The binder covers a broad surface of its target, a cytidyltransferase-like domain-containing protein. That surface joins the largely hydrophobic face of a helix near the target's C-terminus to several loops bearing charged, polar and aromatic side chains.

Target sequence: MIGSNIHRDPRHKIIPDYTALAEAARGLRAIGHKVAMTIGSWDLLHIGHVRYLNIAKARGDMLIVGVDTDRAIKLYKGPLRPVVPYEERCEMLSYQTCVDLITPVDDVNDAGKWQYGLIQAVRPDVFVAVQDSYPESQLEEIRRHCGEVVVLPRQAQNTSTTNLVQGAVKKHLDQMYSLLEKRA

The starting design, a helical minibinder of 90 residues: SERKEALQAFNKDMKRAIELLKKKKLTKDEIKEIISLIAQIQDDGDIISGDNPGWGNHAADDGISDAEVKEFFKLKKELDALVDEVFALA

Here is the predicted structure of the unmutated complex.
Amino acid sequence: MIGSNIHRDPRHKIIPDYTALAEAARGLRAIGHKVAMTIGSWDLLHIGHVRYLNIAKARGDMLIVGVDTDRAIKLYKGPLRPVVPYEERCEMLSYQTCVDLITPVDDVNDAGKWQYGLIQAVRPDVFVAVQDSYPESQLEEIRRHCGEVVVLPRQAQNTSTTNLVQGAVKKHLDQMYSLLEKRA
Amino acid sequence: SERKEALQAFNKDMKRAIELLKKKKLTKDEIKEIISLIAQIQDDGDIISGDNPGWGNHAADDGISDAEVKEFFKLKKELDALVDEVFALA
């Protein structure tokens, strides 16, 4: 039972209010701690995600993870995503020792325009981006709101990640077929 | 670019899937077509967005126009609603 957080539910790491999160980050920086941040869907959390998060944590003293809401994922992924609901994705992340704070990302409008609300509110010392996910012009925009941007390669063999997603999607495709057949 | 081609394919497939899903009666061949289209859309969606909530803000880097981005999100909203209706039958 003896750890840094005696008897605390790890879900205390989830801070949905950006004002509160920004105040926490500012306080940590005031005592000399670097704040790192990364954003993603974290759908079907796997070893590649966790390795990436551990490396991202090493870029700062505290890691804040932005988690796309179910609505946000629906805006840009196929209709069968997310496979895992937002609350469970956050809970899975909360058990990771490299993840210190967790916050929703839902400031993408219906025209697909992300408002950068999280980065603007927190102004992290380091923003960690996954290779090939961010165009250079977007990385330049992000740099205006943080101390530096670090781009990391993907941390798992792509085959095992692809197989996980394909397997989950296949089950939903089969279910969809059955449902449409019943309606026909 | 790869993203531009994926977006164009995604929009085309979404238009067809929406057309079919709106029909009151579907043949077995039409059901198979819907499933194939949704599978293609899943793959293209991963290519377009990666893990980036702001891909649409900077689509011009890939030669994707604002009109194409707007069309994508309009079609996506409509498709998602139709797919949700299908799973509501469960």

All structures and binding outcomes here come from computational prediction, and none has been measured. Each round mutates the best design so far and is compared with it. Mutated residues always belong to the binder, and the partners they touch belong to the target.

Q: In round 1, is predicted binding diminished in the p.Ile38Met, p.Pro53Asp variant? Binder Ile38 rests against target Pro79, Leu80, Leu173 and Met176, and loop residue Pro53 against Tyr76.

A: Yes, it is predicted to diminish, and both mutations are dropped. Met38 loses Leu80, while Asp53 lies close to target Asp68. Poorer packing and repulsion between like charges may both contribute.

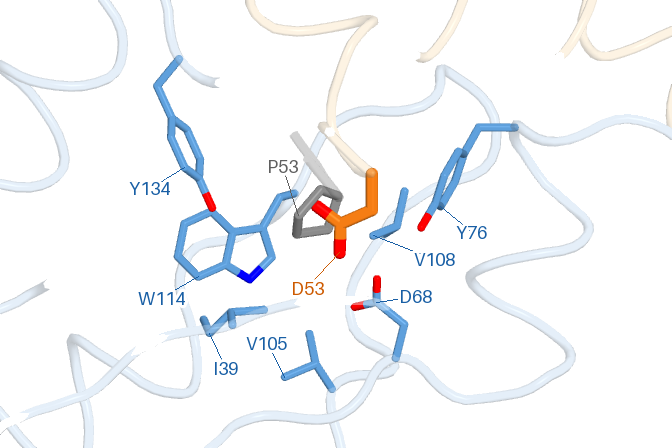
The p.Pro53Asp site near target Asp68 and Tyr76, with the old side chain gray, the new one orange and target residues blue. Here and below, any dashes link polar atoms that lie close in one sampled model; a bond that most other predictions lack is treated as absent in the text.

Q: In round 2, do p.Asn52Asp and p.His58Arg confer improved recognition in the model? Binder loop residue Asn52 hydrogen-bonds to target Ser133 and Gln138. His58, in helix 3, bonds to Tyr116 and Ser137.

A: No, predicted recognition worsens greatly, and neither is kept. The variant cannot be placed reliably on the target, so there are no contacts to explain the loss.

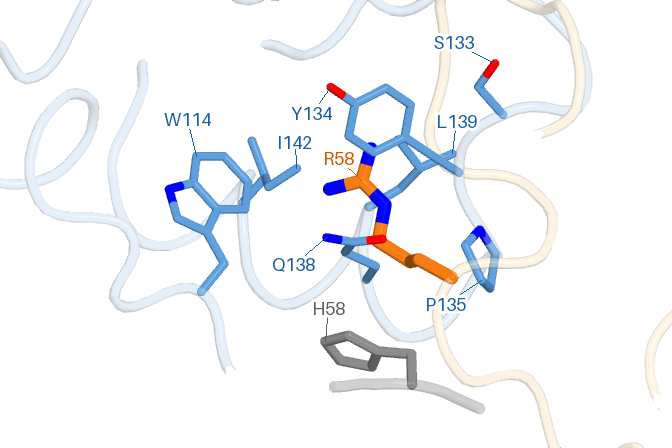
The p.His58Arg change laid onto the earlier design's pose, near target Tyr134, Pro135 and Gln138.

Q: In round 3, would the p.Gln42Glu variant be expected to bind better or worse than the best design so far? Binder Gln42, in helix 2, touches target Gly78 and Leu80 and hydrogen-bonds to the latter's backbone.

A: Better, by prediction, and Glu42 is carried forward. It keeps those contacts, and binder Ser49 gains a hydrogen bond to target Lys77. Glutamate has nearly glutamine's shape, and its charge probably suits a loop bearing Lys77 and Arg81.

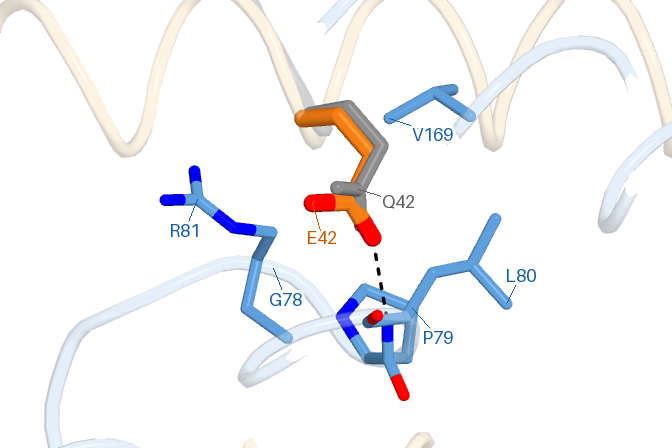
The p.Gln42Glu site beside target Gly78, Leu80 and Arg81.

Q: In round 4, does the p.Ile31Trp, p.Trp55Met, p.Gly56Tyr, p.Phe87Leu variant retain less predicted affinity? Binder Ile31, in helix 2, sits against target Tyr177, Leu180 and Glu181. Trp55 meets Tyr76, Gly56 grazes Gly112 and Lys113, and Phe87, in helix 4, covers Leu80, Gln175, Met176 and Leu179.

A: Yes, it is predicted to retain less and is set aside. Met55 keeps Tyr76 and the Tyr56 backbone bonds to Lys113, but Trp31 loses its hold and Leu87 only brushes Leu80. Lost hydrophobic packing on the target helix is a likely cause.

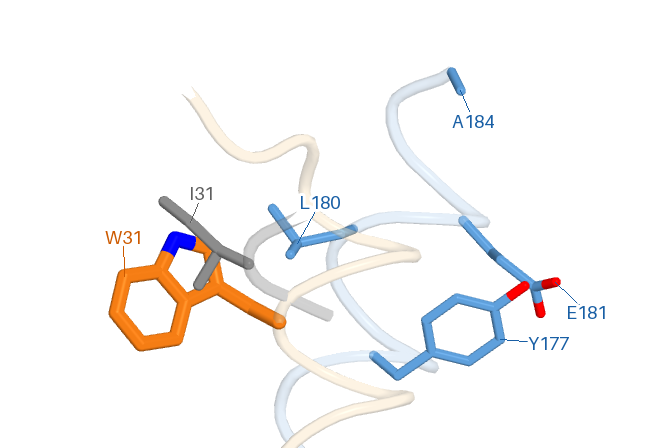
The p.Ile31Trp site with target Tyr177, Leu180 and Glu181.

Q: In round 5, is modelled binding preserved with p.Leu21Lys, p.Glu42Asp, p.Asn57Thr and p.Phe87Asp? The backbone of binder Leu21 bonds to target Arg183, Glu42 and Asn57 bond to the backbones of Leu80 and Trp114 respectively, and Phe87 covers the patch around Met176.

A: No, it is sharply reduced in the model, and all four are discarded. No dependable bound structure emerges. Putting Asp87 on a hydrophobic patch could be costly, but its effect cannot be separated from the others.

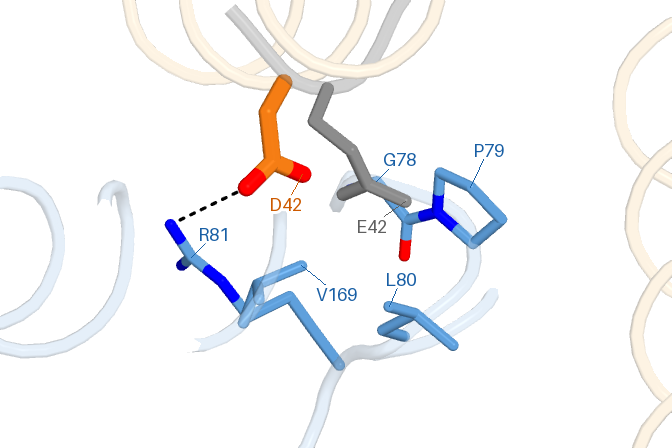
The p.Glu42Asp site with target Gly78, Leu80 and Arg81.

Q: In round 6, is predicted binding diminished by p.Glu2Ala, p.Gly56Ala, p.Asp62Tyr and p.Asp80Asn? Binder Glu2 and Asp62 have no lasting partners, Gly56 grazes target Gly112 and Lys113, and Asp80 skims Lys74 and Pro79.

A: No, predicted binding is enhanced, and all four are carried forward. Ala56 fits against Gly112 and makes a backbone bond to Lys113, Tyr62 rests on Pro135, and Asn80 bonds to the Lys74 backbone. Ala2 stays unengaged. Alanine may steady helix 3, and aromatic rings often pair well with proline, though no single mutation can take the credit.

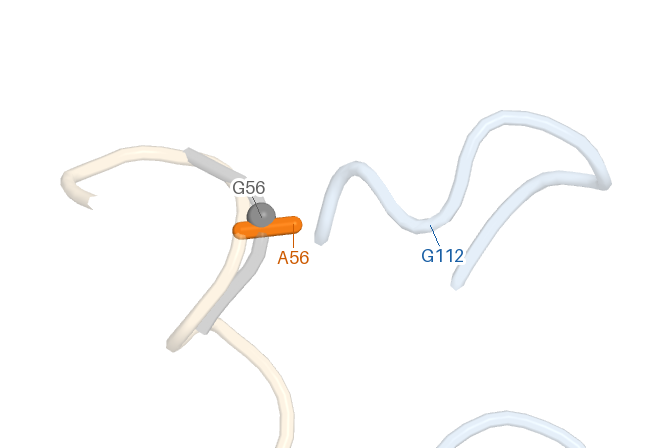
The p.Gly56Ala site beside target Gly112.

Q: In round 7, do p.Ile31Leu, p.Ala56Val, p.Lys76Arg and p.Leu79Lys improve computed recognition? Binder Ile31 lies on the target helix and Ala56 on Gly112. In helix 4, Lys76 bonds to the backbones of target Lys74 and Lys77, and Leu79 brushes Pro79.

A: No, computed recognition is far worse, and none is kept. Val56, Arg76 and Lys79 hold much the same partners, but Leu31 disengages, and the salt bridge from binder Lys28 to target Glu181 disappears. The target helix may need isoleucine's particular branching, although the other mutations could matter too.

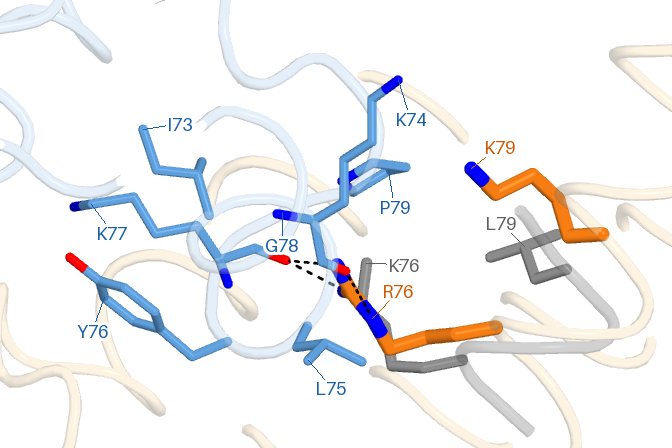
The p.Lys76Arg and p.Leu79Lys sites near target Lys74, Lys77 and Pro79.

Q: In round 8, would the p.Asn52Asp, p.Ala90Ser variant be predicted to bind better or worse? Binder Asn52 bonds to target Ser133 and Gln138 and touches Tyr134, while the terminal Ala90 meets Leu179.

A: Neither; the prediction is about the same, and the design stays unchanged. Asp52 loses the Ser133 bond but keeps Gln138 and adds contact with Pro135. Ser90 still meets Leu179. This tolerance suggests that Arg58 is the larger problem in round 2.

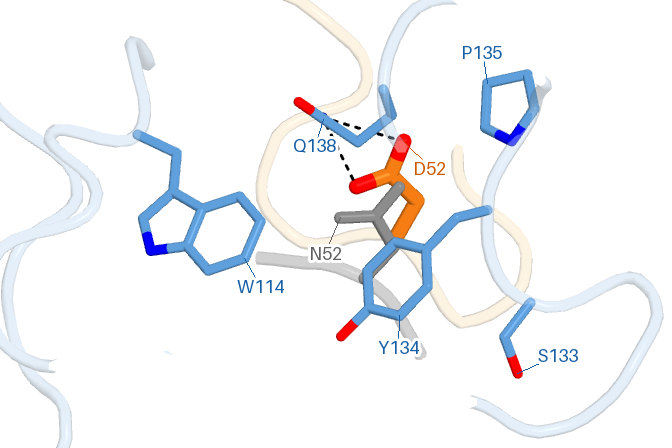
The p.Asn52Asp site among target Ser133, Tyr134, Pro135 and Gln138.

Q: In round 9, does the p.Asp43Ile, p.Asn80Asp variant retain less computed affinity? Binder Asp43, in helix 2, has no regular partner, and Asn80 bonds to the backbone of target Lys74.

A: No, it is predicted to hold more, and both mutations are carried forward. Ile43 reaches target Thr162 and Gln166, while the restored Asp80 gives up the hydrogen bond. New nonpolar packing plausibly outweighs that loss, though the two changes are not tested apart.

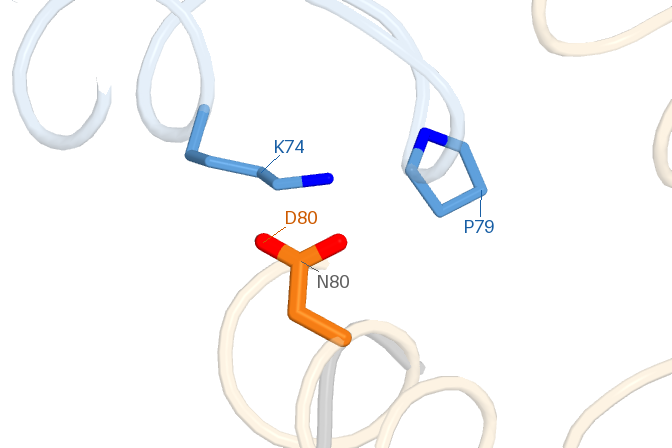
The p.Asn80Asp site near target Lys74 and Pro79.

Q: In round 10, is predicted binding preserved with p.His58Thr and p.Phe73Tyr? Binder His58 now hydrogen-bonds to target Tyr116, Ser137 and Glu141. Phe73, in helix 4, nestles against Leu75, Ala111 and Gly112.

A: No, predicted binding is reduced, and both are dropped. Thr58 touches Pro135 and Gln138 but makes none of those bonds, and Tyr73 loses Ala111. Threonine is probably too short to reach histidine's partners, which may account for part of the decline.

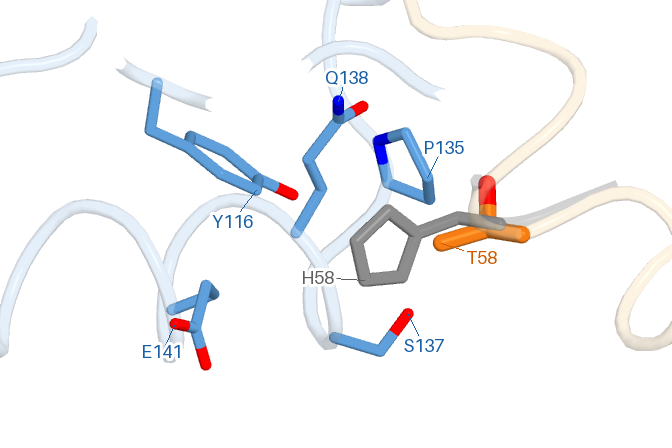
The p.His58Thr site with target Tyr116, Ser137 and Glu141.

Q: In round 11, is modelled binding diminished by p.Ile41Leu, p.Asp51Asn, p.Phe73Leu and p.Lys76Glu? Binder Ile41 skims target Gly78 and Pro79, and loop residue Asp51 bonds to Ser41 and forms a salt bridge with Lys77. Phe73 meets Leu75, Ala111 and Gly112, and Lys76 bonds to the Lys74 and Lys77 backbones.

A: Yes, modelled binding falls steeply, and none is kept. Leu41 settles on Pro79, but Asn51 keeps only a hydrogen bond to Lys77, Leu73 touches only Ala111, and Glu76 loses the backbone bonds. Unlike lysine, charged glutamate cannot donate hydrogen bonds from its side chain, which may compound the lost salt bridge and packing.

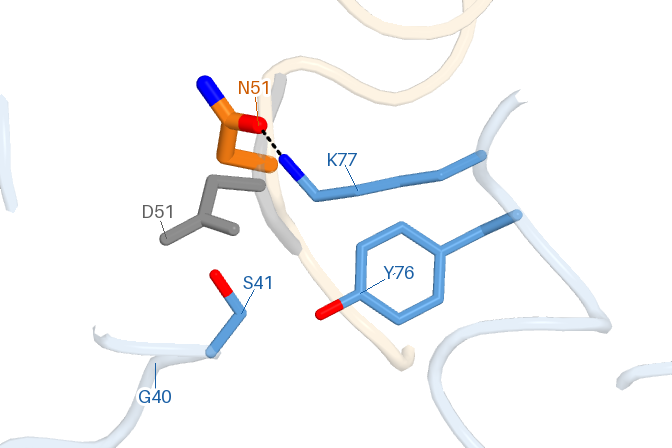
The p.Asp51Asn site beside target Ser41 and Lys77.

Q: In round 12, does p.Asp61Pro confer improved recognition in the model? Binder Asp61, in helix 3, touches target Pro135 and hydrogen-bonds to Ser137.

A: No, predicted recognition is essentially unaffected, and Asp61 stays. Pro61 keeps Pro135 without bonding to Ser137. That bond may be dispensable, or offset by new ones such as that from binder Asn57 to target Tyr116.

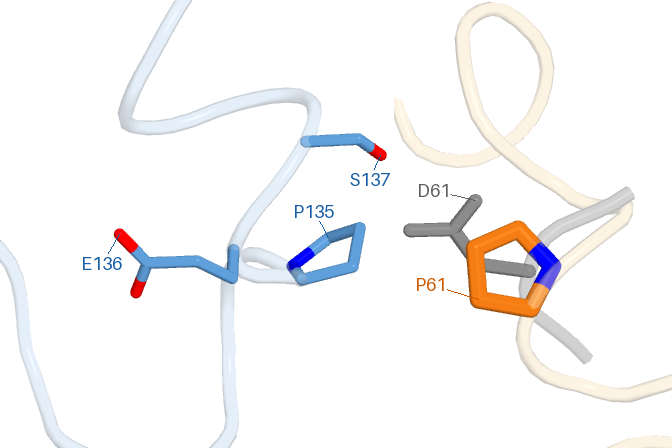
The p.Asp61Pro site next to target Pro135 and Ser137.

Q: In round 13, would the p.Leu26Ile, p.Ala56Glu, p.Asn57Asp, p.Tyr62Phe variant be expected to bind better or worse? Binder Leu26 lightly meets the target's C-terminal end, Ala56 sits on Gly112, Asn57 touches Lys113 and bonds to the Trp114 backbone, and Tyr62 rests on Pro135.

A: Far worse, by prediction, so it is discarded. Ile26 meets Leu180, Phe62 keeps Pro135, and both acids engage Lys113, Asp57 through a salt bridge. The lost Trp114 bond and adjacent negative charges may hurt, but the contacts do not explain so large a drop.

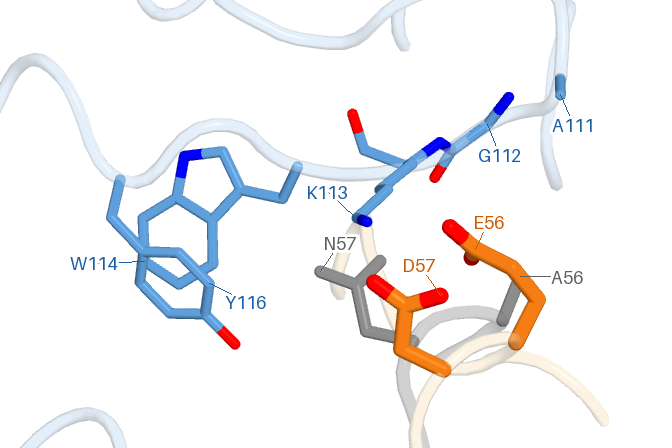
The p.Ala56Glu and p.Asn57Asp sites along target Gly112, Lys113 and Trp114.

Q: In round 14, does the p.Gly50Gln, p.Asp80Asn variant retain less predicted affinity? The backbone of binder loop residue Gly50 bonds to target Ser133, and Asp80 skims Lys74 and Pro79.

A: No, it is predicted to retain about the same, and neither is adopted. Gln50 adds a hydrogen bond to Arg154, and Asn80 bonds to Lys74 again. Such bonds may gain little because they replace bonds to water.

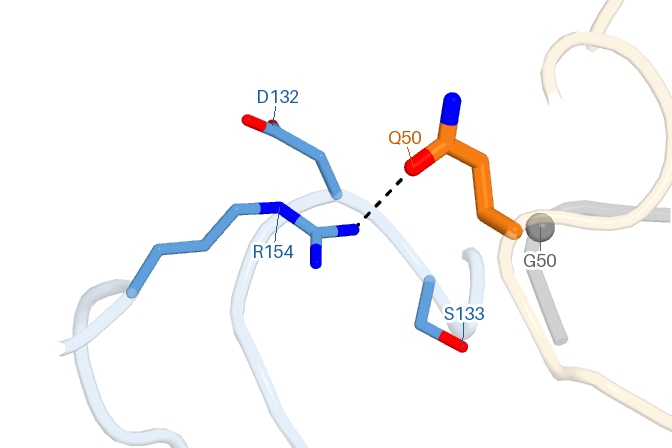
The p.Gly50Gln site with target Asp132, Ser133 and Arg154.

Q: In round 15, is computed binding preserved in the p.Asp46Glu variant? Binder Asp46, in helix 2, forms salt bridges with target Lys77 and Arg81.

A: Yes, computed binding is essentially preserved, and Asp46 stays. Glu46 keeps the bridges and also reaches Thr161 and Val165. Charge seems to matter more here than length.

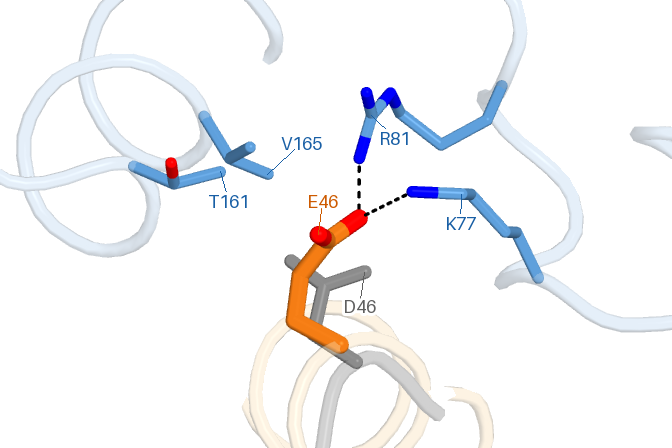
The p.Asp46Glu site among target Lys77, Arg81, Thr161 and Val165.

Q: In round 16, is predicted binding diminished by p.Leu26Phe, p.Ile31Thr, p.Lys32Leu and p.Phe72Glu? Binder Ile31 sits against target Tyr177, Leu180 and Glu181, while Leu26, Lys32 and Phe72 make glancing contact near Leu180, Tyr177 and Leu75 respectively.

A: Yes, it is predicted to diminish greatly, and none is kept. Leu32 leans on Tyr177, but Phe26, Thr31 and Glu72 find no lasting partners. As in rounds 4 and 7, binder Ile34 also loses target Leu180. The pattern suggests that Ile31 anchors this end, although it is never mutated alone.

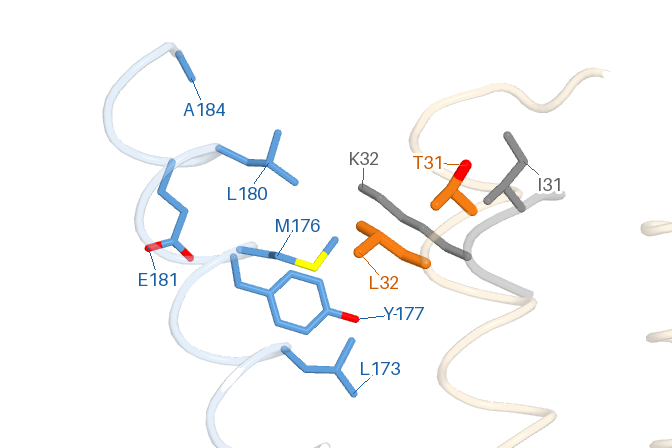
The p.Ile31Thr and p.Lys32Leu sites near target Tyr177, Leu180 and Glu181.

The best design overall comes from round 9 and carries p.Glu2Ala, p.Gln42Glu, p.Asp43Ile, p.Gly56Ala and p.Asp62Tyr. It is predicted to bind far better than the start, and its interface is modelled with confidence.

Its sequence: SARKEALQAFNKDMKRAIELLKKKKLTKDEIKEIISLIAQIEIDGDIISGDNPGWANHAADYGISDAEVKEFFKLKKELDALVDEVFALA

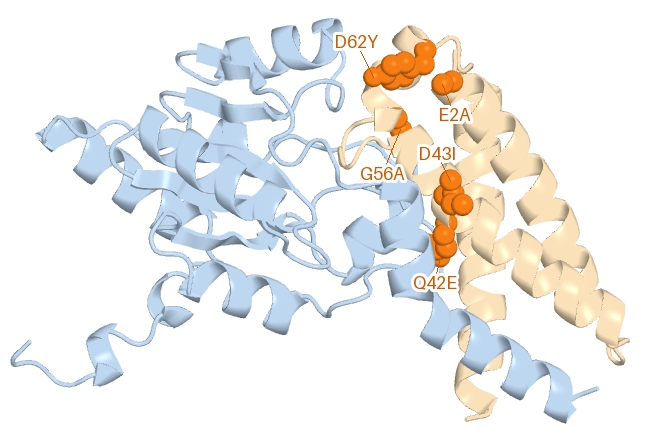
The whole final complex, with the target pale blue, the binder pale orange and side chains that differ from the start as orange spheres.

Against the target helix around Met176 and Leu180, the predictions favor a hydrophobic binder face made of Ile31, Ile34, Ile35, Ile38, Val83, Val86 and Phe87. Near target Lys77 and Arg81, they favor acids at binder positions 42, 46 and 51, with either aspartate or glutamate serving at 46. Glu42 is the only improvement shown by a lone mutation. The favored designs also keep binder Asn57, His58 and Lys76 for hydrogen bonding and Phe73 for packing, and add a small Ala56, a nonpolar Ile43 and an aromatic Tyr62.

The predictions disfavor variants that replace binder Ile31 or His58, shrink Phe73 or Phe87, reverse the charge at 76, or place acids at 53, 56 and 57, though each warning rests on combined mutations. Extra polar contacts alone do not ensure better predicted binding, and are best sought with the hydrophobic face and existing charge pairs left intact.